Nanobody design against a Microbulbifer Tsi6 family immunity protein

The target is a Tsi6 family immunity protein from an unclassified Microbulbifer, possibly a single domain of it.

Target sequence: MNYSDVEDCADRALEAVVGLESKHGKSPVLESIKNQMIFVRDNARVGKNPVDELPDGKSFTFGILSSREFASPEELLVKEKLNRVARLLF

Starting nanobody (VHH): QVQLVESGGGLVQPGGSLRLSCAASGFTKRGNILGWFRQDPGKEREFVAALAWGEGDTAYADSVKGRFTISRDNAKNTLYLQMNNPKPEDTAVYYCARHRRGVFLDGEERFAYWGQGTQVTVSS

This is the structural model for those sequences.
């Protein structure tokens, strides 16, 4: 795993989700995705594999949530950023 | 040992219904995303639906939205795919699949464990 790339990719995805939030308002889905990107970024920043650090019984759901909820052209661009994070994690 | 065993495939008429089951054993389901994929002969596997077991979140391929429903029975350790209003293009081998920690489905086959598949044939 390239931790610098994971950190940068997660931070860019986080910025994009915050941008959606600023334009369209807060939601439980956006809050969840933000928290997952913060978790990924912060663990990668200190050289920890975010997949290994996830608490037992938890899953990364940002892919499922964005697949379900993101449909507009703007949202699909953010979904692609999230997909890049997923590809680096696995 | 992780096992995923599909059942419930068969012949169905267009507009009818069919429910597929996936008996999941050998792992703690929480912390996993389980899903359904399908494959026509000579083609790559296609994503159908996914469910985060613990969180309950679901997603569907556009081709099945509004017709198929993914669900689970926690007590029976079983994942389901309810196929309503199937079409001839839904004819395929259907596979149950598992991804630990449950990262996104971008159309790639990144699920670590797969069942043997069950044939669904929608008559023309």
């Amino acid at each position: 795993m390239n931790y610098s790339d994971v950190e940068d990719c997660a931070d860019r995805a986080l910025e994009a989700v915050v941008g959606l939030e600023s334009k369209h308002g807060k939601s439980p889905v956006l809050e969840s995705i933000k928290n997952q990107m913060i978790f990924v970024r912060d663990n990668a920043r200190v050289g920890k594999n975010p997949v290994d650090e996830l608490p037992d019984g938890k899953s990364f759901t940002f892919g499922i949530l964005s697949s379900r909820e993101f449909a507009s052209p703007e949202e699909l661009l953010v979904k692609e950023k999230l997909n890049r994070v997923a590809r680096l994690l696995f | 040992q992780v096992q995923l065993v599909e059942s419930g495939g068969g012949l169905v008429q267009p507009g009818g219904s069919l429910r597929l089951s996936c008996a999941a054993s050998g792992f703690t389901k929480r912390g996993n995303i389980l899903g359904w994929f399908r494959q026509d002969p000579g083609k790559e596997r296609e994503f159908v639906a996914a469910l985060a077991w613990g969180e309950g979140d679901t997603a569907y391929a556009d081709s099945v939205k509004g017709r198929f429903t993914i669900s689970r029975d926690n007590a029976k350790n079983t994942l389901y795919l309810q196929m309503n209003n199937p079409k001839p293009e839904d004819t395929a081998v259907y596979y149950c699949a598992r991804h630990r920690r449950g990262v996104f489905l971008d159309g790639e086959e990144r699920f670590a464990y797969w069942g043997q598949g069950t044939q669904v044939t929608v008559s023309s």

The site on the target spans Val51, a loop from Leu54 to Phe60, a helical stretch from Thr61 to Arg68, and the last helix from Asn83 to the terminal Phe90. Numbering is sequential along each chain and follows no antibody scheme, and every swap is in the binder. All structures and changes in binding described here are computed predictions, not measurements.

The G31H+R101I variant is predicted to lose much of the starting affinity. Binder Gly31 in CDR1 hydrogen bonds through its backbone to target Gly57 and Ser59, whereas His31 finds no lasting contact. In CDR3, Arg101 lies against target Val51 and Leu54 and bonds to the loop's backbone, while Ile101 sits by Leu89 and Phe90 instead. A looser hold on the loop probably explains the loss.

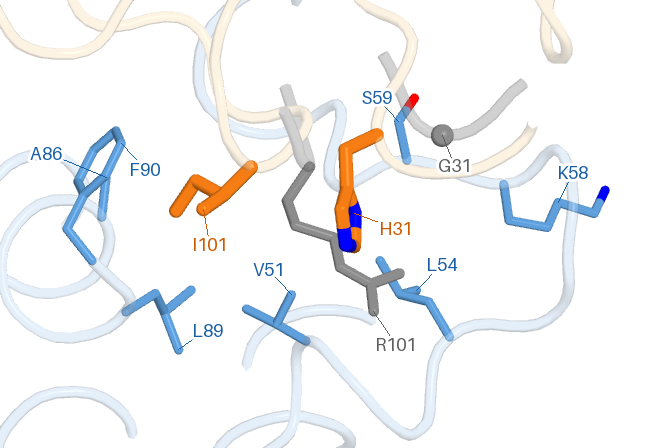
R101I and G31H near target Leu54, Ser59 and Phe90, with the old binder overlaid on the new pose, old side chains gray, new ones orange and target residues blue. In every panel, a dashed line is a polar contact in that particular model; a bond that most other predictions lack is treated as absent in the text.

With I33L+R101T, predicted engagement fades sharply. Binder residue 33 trades target Ile64 for Ser59, and Thr101 rests on target Phe90 without the arginine's bonds to the loop. Binder Gly31, though unchanged, loses its loop bonds too. The starting sequence remains the current lead.

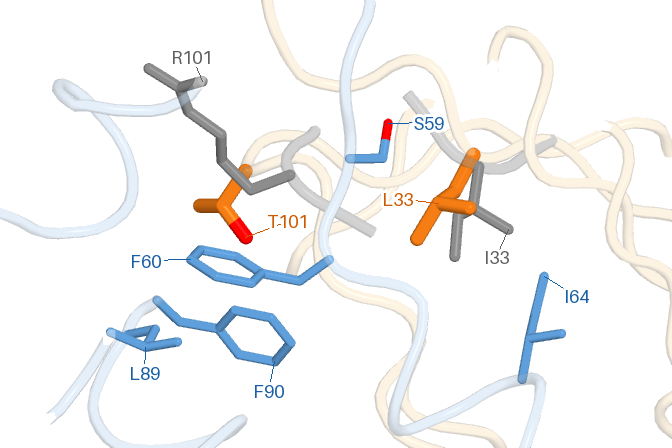
R101T and I33L near target Ser59, Ile64 and Phe90, with the old binder overlaid on the new pose.

If E108A+R110Y is made, binding is expected to be better. Binder Arg110 only grazes target Phe90, but Tyr110 packs against it, plausibly because an aromatic ring suits that hydrophobic side chain. Ala108 gives up just a faint contact with target Arg87. CDR1 also rearranges: Lys29 takes over from Gly31 in bonding to target Gly57, and Arg30 forms a salt bridge with target Asp52. This design becomes the current lead.

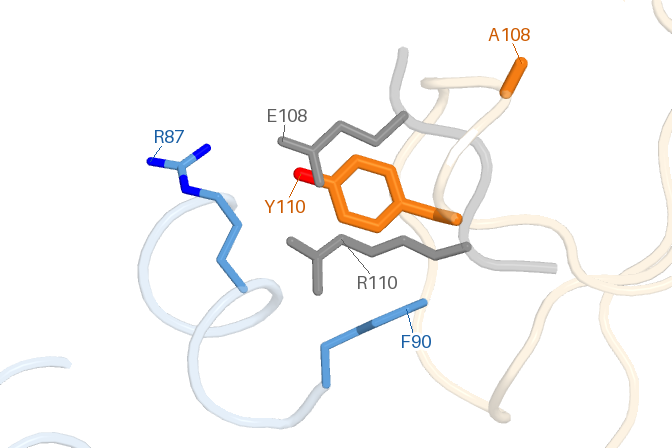
R110Y and E108A beside target Arg87 and Phe90.

G31D+I33M+R101N+Y110L greatly weakens predicted binding. In the current lead, Ile33 touches target Ser59 and Ile64, Gly31 skims the target loop, and Arg101 now joins Tyr110 on target Phe90. The variant cannot be placed reliably, so there are no new contacts to explain the loss.

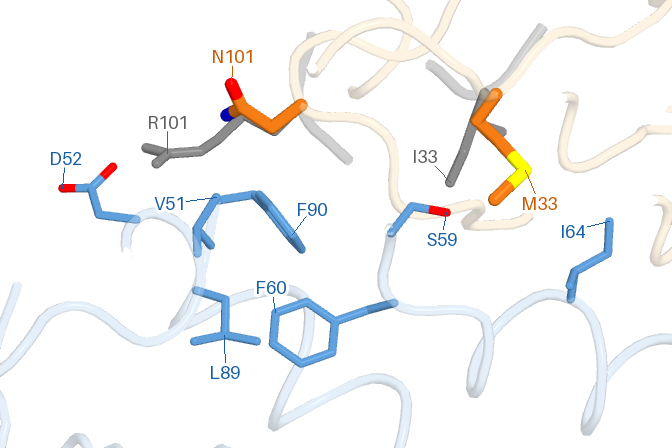
R101N and I33M with target Val51, Ser59, Ile64 and Phe90.

The K29L+I33L+D57E+H99Q variant is expected to lose a great deal of affinity. The swaps affect contacts across the site: binder Lys29 with target Asp56 and Gly57, Ile33 with target Ile64, Asp57 with target Arg68, and His99 with target Phe90. Its position on the target is again uncertain, and no single swap can be blamed.

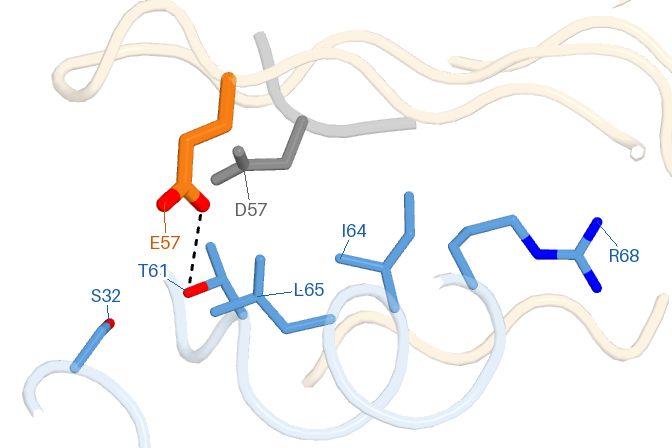
D57E with target Thr61, Ile64, Leu65 and Arg68.

The modelled engagement of I33K+R100D drops steeply. Lys33 keeps target Ser59 but leaves Ile64, and Asp100 loses the arginine's contact with target Phe90. The binder shifts, breaking the salt bridge from its Asp57 to target Arg68. A charge beside Ile64 and a short acid beside Phe90 may both be poor matches for these hydrophobic surfaces.

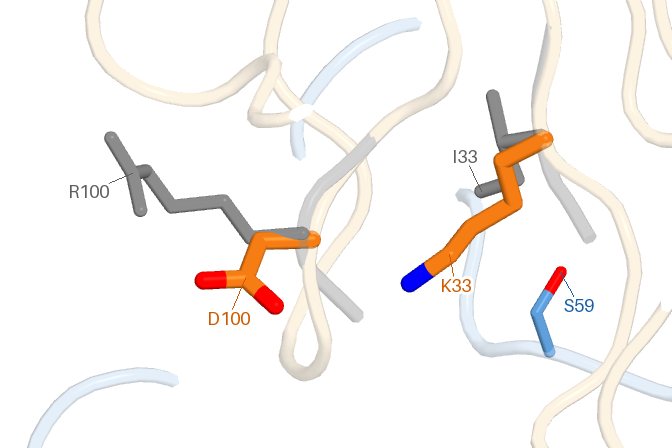
I33K and R100D with target Ser59, the old binder overlaid on the new pose.

With G31L+I33V, binding is predicted to be poorer. Leu31 finds no stable partner, and the smaller Val33 reaches target Ile64 but no longer Ser59. Binder Lys29 also loses its bond to target Gly57, and Arg30 its salt bridge, suggesting that the pair disturbs how CDR1 sits.

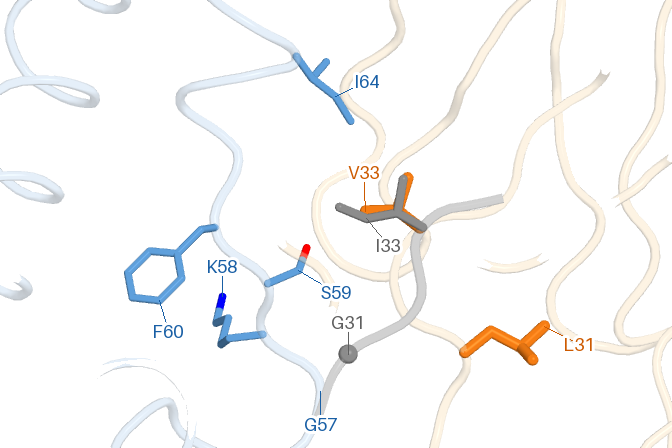
I33V and G31L near target Gly57, Lys58, Ser59 and Ile64.

K29S+G54I+R101S+A108E leaves predicted binding about unchanged. Ser29 keeps the bond to target Gly57, which needs only backbone atoms, and Ile54 settles against the same glycine. Ser101 still touches target Phe90, and Glu108 makes no lasting contact. Arg101 may be easier to replace now that it no longer holds the target loop. These swaps are not kept.

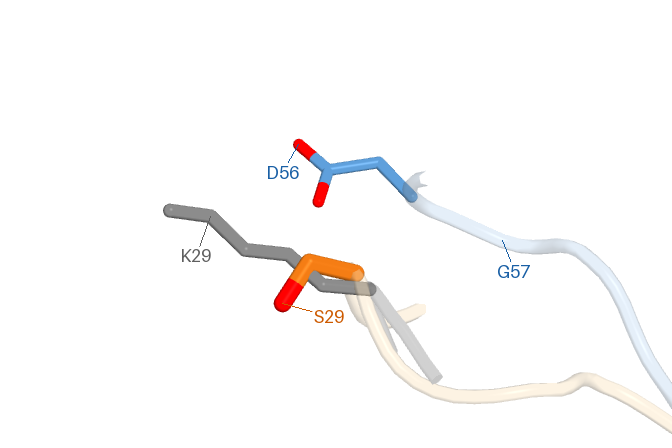
K29S beside target Asp56 and Gly57.

The E55Q+G102P variant is predicted to gain affinity. Pro102 retains the glycine's backbone bond to target Phe60 and adds packing against Val51, Leu54 and Ser59. Its ring plausibly covers this largely hydrophobic patch while stiffening CDR3. In CDR2, Gln55 keeps the bond to the backbone of target Ser59 but loses the glutamate's other contacts with that serine. Neither swap is tested alone, and both enter the current lead.

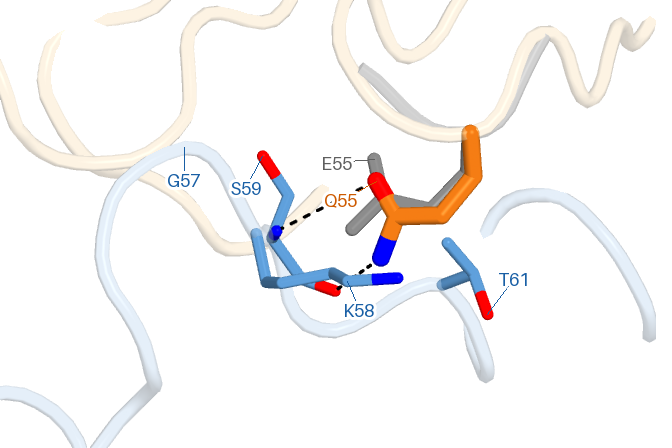
E55Q beside target Gly57, Lys58, Ser59 and Thr61.

For R100Y+R101M+F104L+L105M, computed engagement falls a long way. Tyr100 and Met101 stay on target Phe90, and Leu104 on target Gly63 and Ile64. However, Met101 lacks the arginine's bond to the backbone of target Leu89, Met105 trades target Asn83 for Phe90, and binder Ile33 leaves target Ile64. These modest changes do not fully explain so large a loss.

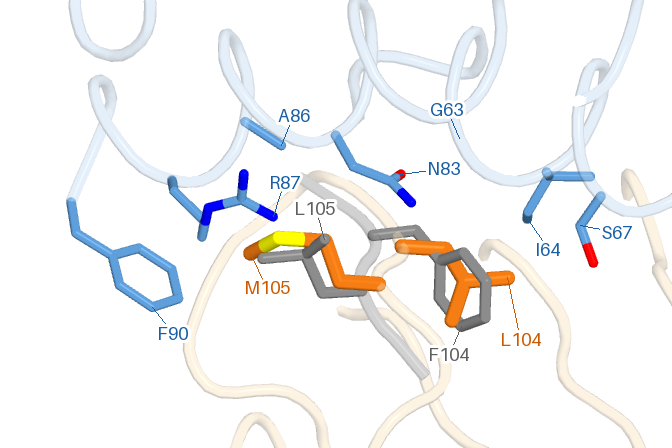
L105M and F104L with target Gly63, Ile64, Asn83, Arg87 and Phe90.

If R30S+G54S is made, binding is expected to be comparable. Ser30 gives up the salt bridge to target Asp52, and Ser54, like the glycine, only brushes the target loop. The bridge therefore seems dispensable, perhaps because water competes for those charges. The current lead stands.

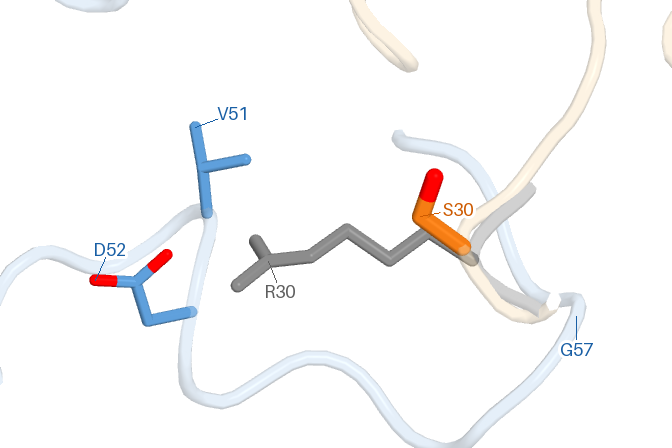
R30S near target Val51, Asp52 and Gly57.

K29A+R30G+G54L+R101K makes little difference to predicted binding. CDR1 loses its salt bridge and its backbone bonds to target Gly57 and Lys58, while binder Leu54 gains packing on those same residues, which may compensate. Lys101 stays on target Phe90 without the bond to Leu89. None of the swaps is carried forward.

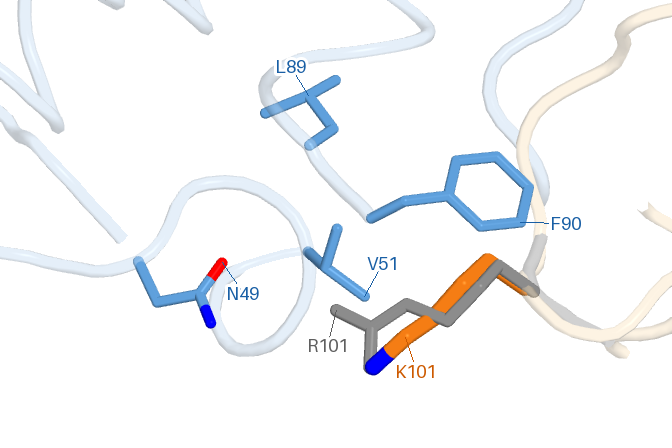
R101K near target Val51, Leu89 and Phe90.

The G31H+Y110L variant is predicted to lose affinity. His31 packs against target Leu54 and Asp56 and bonds to the backbone of Pro55 and Lys58, but binder Lys29 and Arg30 lose their own polar contacts. Leu110 still meets target Phe90, though without an aromatic ring. Either change could be responsible, and the histidine's added contacts do not make a better design.

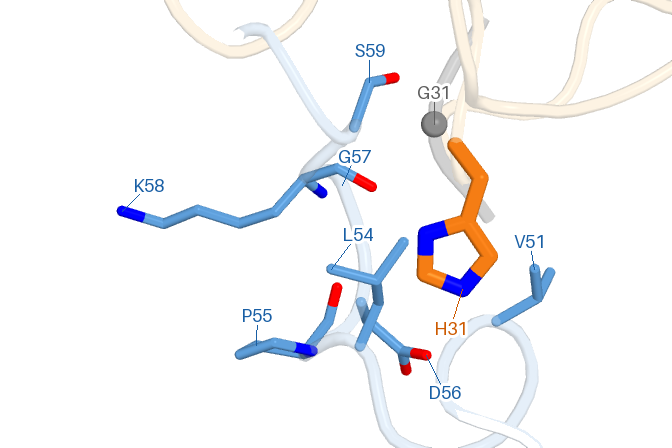
G31H beside target Leu54, Pro55, Asp56 and Lys58.

With R30S+G54S+H99A+F111W, modelled engagement intensifies. Ser30 again drops the salt bridge, Ala99 loses the histidine's contact with target Phe90, and residue 111 has no steady contact before or after. Binder Asn32 gains a backbone bond to target Ser59. Since R30S+G54S alone is neutral, the gain appears to need H99A, F111W or both. The contacts do not explain it well, though an effect on the shape of CDR3 is possible. All four swaps join the current lead.

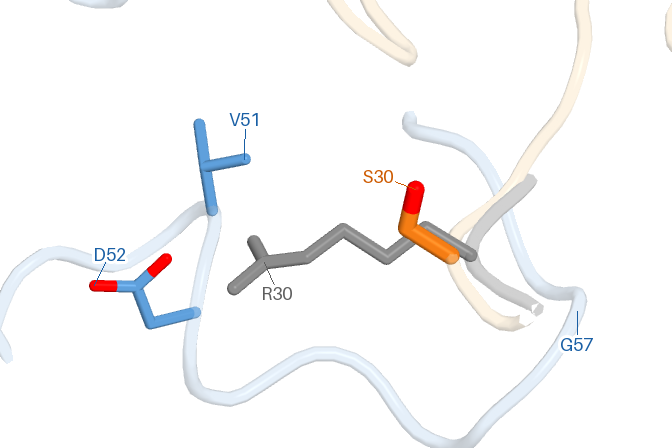
R30S with target Val51, Asp52 and Gly57.

If Q55E+A99H+R101S+P102G is made, binding is expected to be poorer. Gly102 keeps the backbone bond to target Phe60 but loses the proline's packing on Val51, Leu54 and Ser59. His99 returns to target Phe90 as binder Val103 and Leu105 leave it, while contacts at binder positions 55 and 101 change little. Three of these swaps undo parts of earlier gains, so the result fits those designs without singling out a cause.

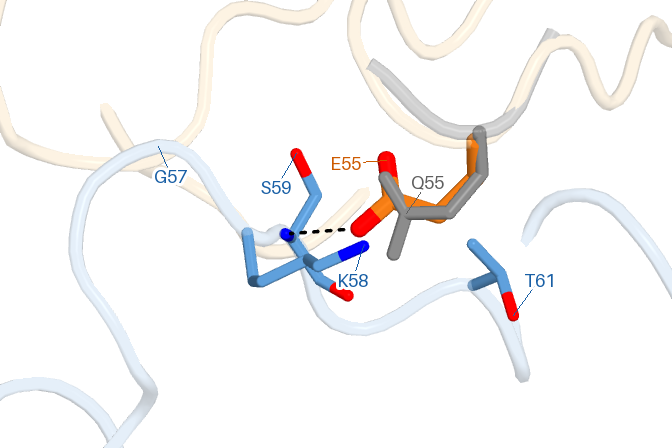
Q55E beside target Lys58, Ser59 and Thr61.

A52V+D57E leaves computed binding much as it is. Val52 packs more fully on target Thr61 and Ile64, and Glu57 keeps the salt bridge to target Arg68 while reaching Thr61 and Leu65. Binder Ile33 loses target Ile64, which may offset these additions. The pair is not kept.

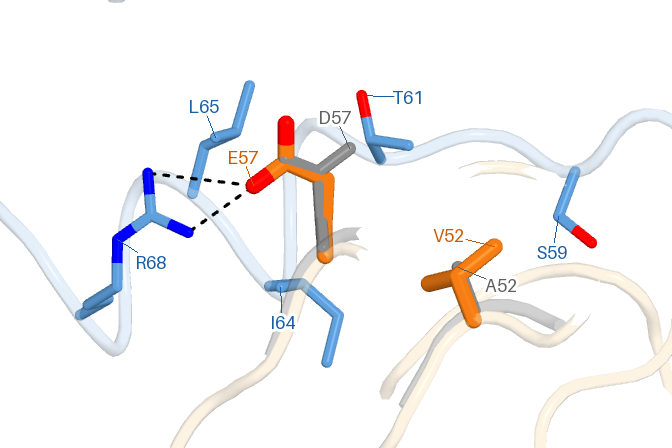
D57E and A52V with target Thr61, Ile64, Leu65 and Arg68.

The G31R+R101T+L105S+Y110K variant is expected to lose affinity. Arg31 forfeits the glycine's backbone bond to target Lys58. Thr101, Ser105 and Lys110 all still touch target Phe90, but Ser105 lacks the leucine's reach across target Asn83, Ala86 and Arg87, and Lys110 leaves Arg87, possibly repelled by its like charge. Thinner coverage of the last helix probably contributes.

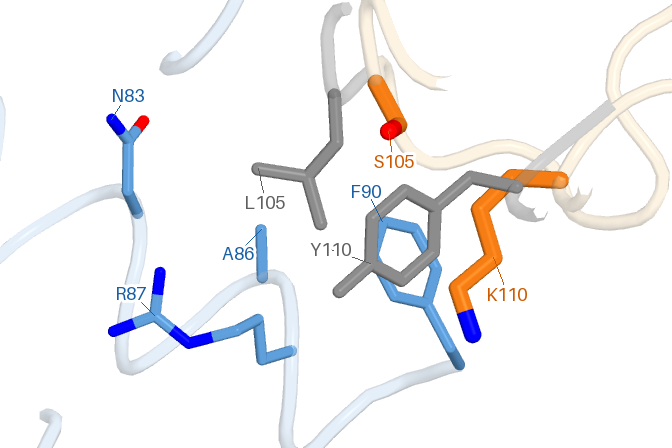
L105S and Y110K near target Asn83, Ala86, Arg87 and Phe90.

The best design overall is R30S+G54S+E55Q+H99A+G102P+E108A+R110Y+F111W. It is predicted to bind far better than the start, and its interface is modelled with confidence.

Final sequence: QVQLVESGGGLVQPGGSLRLSCAASGFTKSGNILGWFRQDPGKEREFVAALAWSQGDTAYADSVKGRFTISRDNAKNTLYLQMNNPKPEDTAVYYCARARRPVFLDGAEYWAYWGQGTQVTVSS

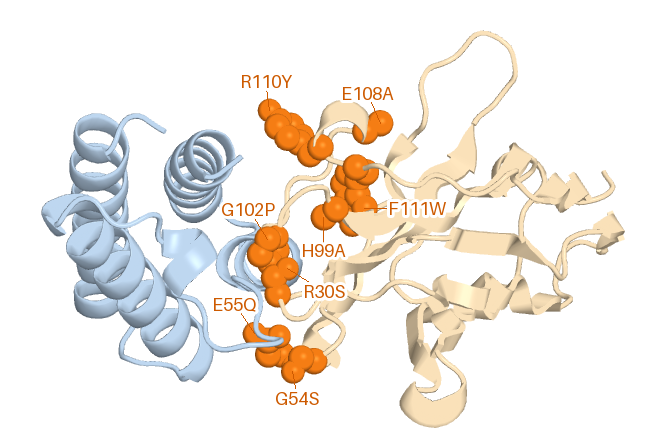
The whole final complex, with the target pale blue, the binder pale orange and side chains that differ from the start as orange spheres.

The predictions favor a CDR3 that covers the target's hydrophobic surfaces. That means proline at 102 against target Val51 and Leu54, with its backbone bonded to Phe60, and Phe104 over target Gly63 and Ile64. Nonpolar Val103 and Leu105 and aromatic Tyr110 cover the last helix and target Phe90. A small residue at binder position 99 together with tryptophan at 111 is also favored, though neither holds the target directly.

Along the target loop, the favored contacts are hydrogen bonds from the backbone of binder residues 29, 31 and 32 and from polar Gln55. Binder Ile33 supplies hydrophobic packing on target Ile64, and an acid at binder position 57, either aspartate or glutamate, pairs with target Arg68. Binder positions 29, 30 and 54 accept varied side chains, and 101 accepts serine or lysine in designs where it already rests on target Phe90.

The predictions argue against replacing binder Gly31, Ile33 or Tyr110, since every design that does so fares worse, as do those that alter Arg100 or Leu105. Those swaps always come with others, so each is a caution rather than an isolated effect.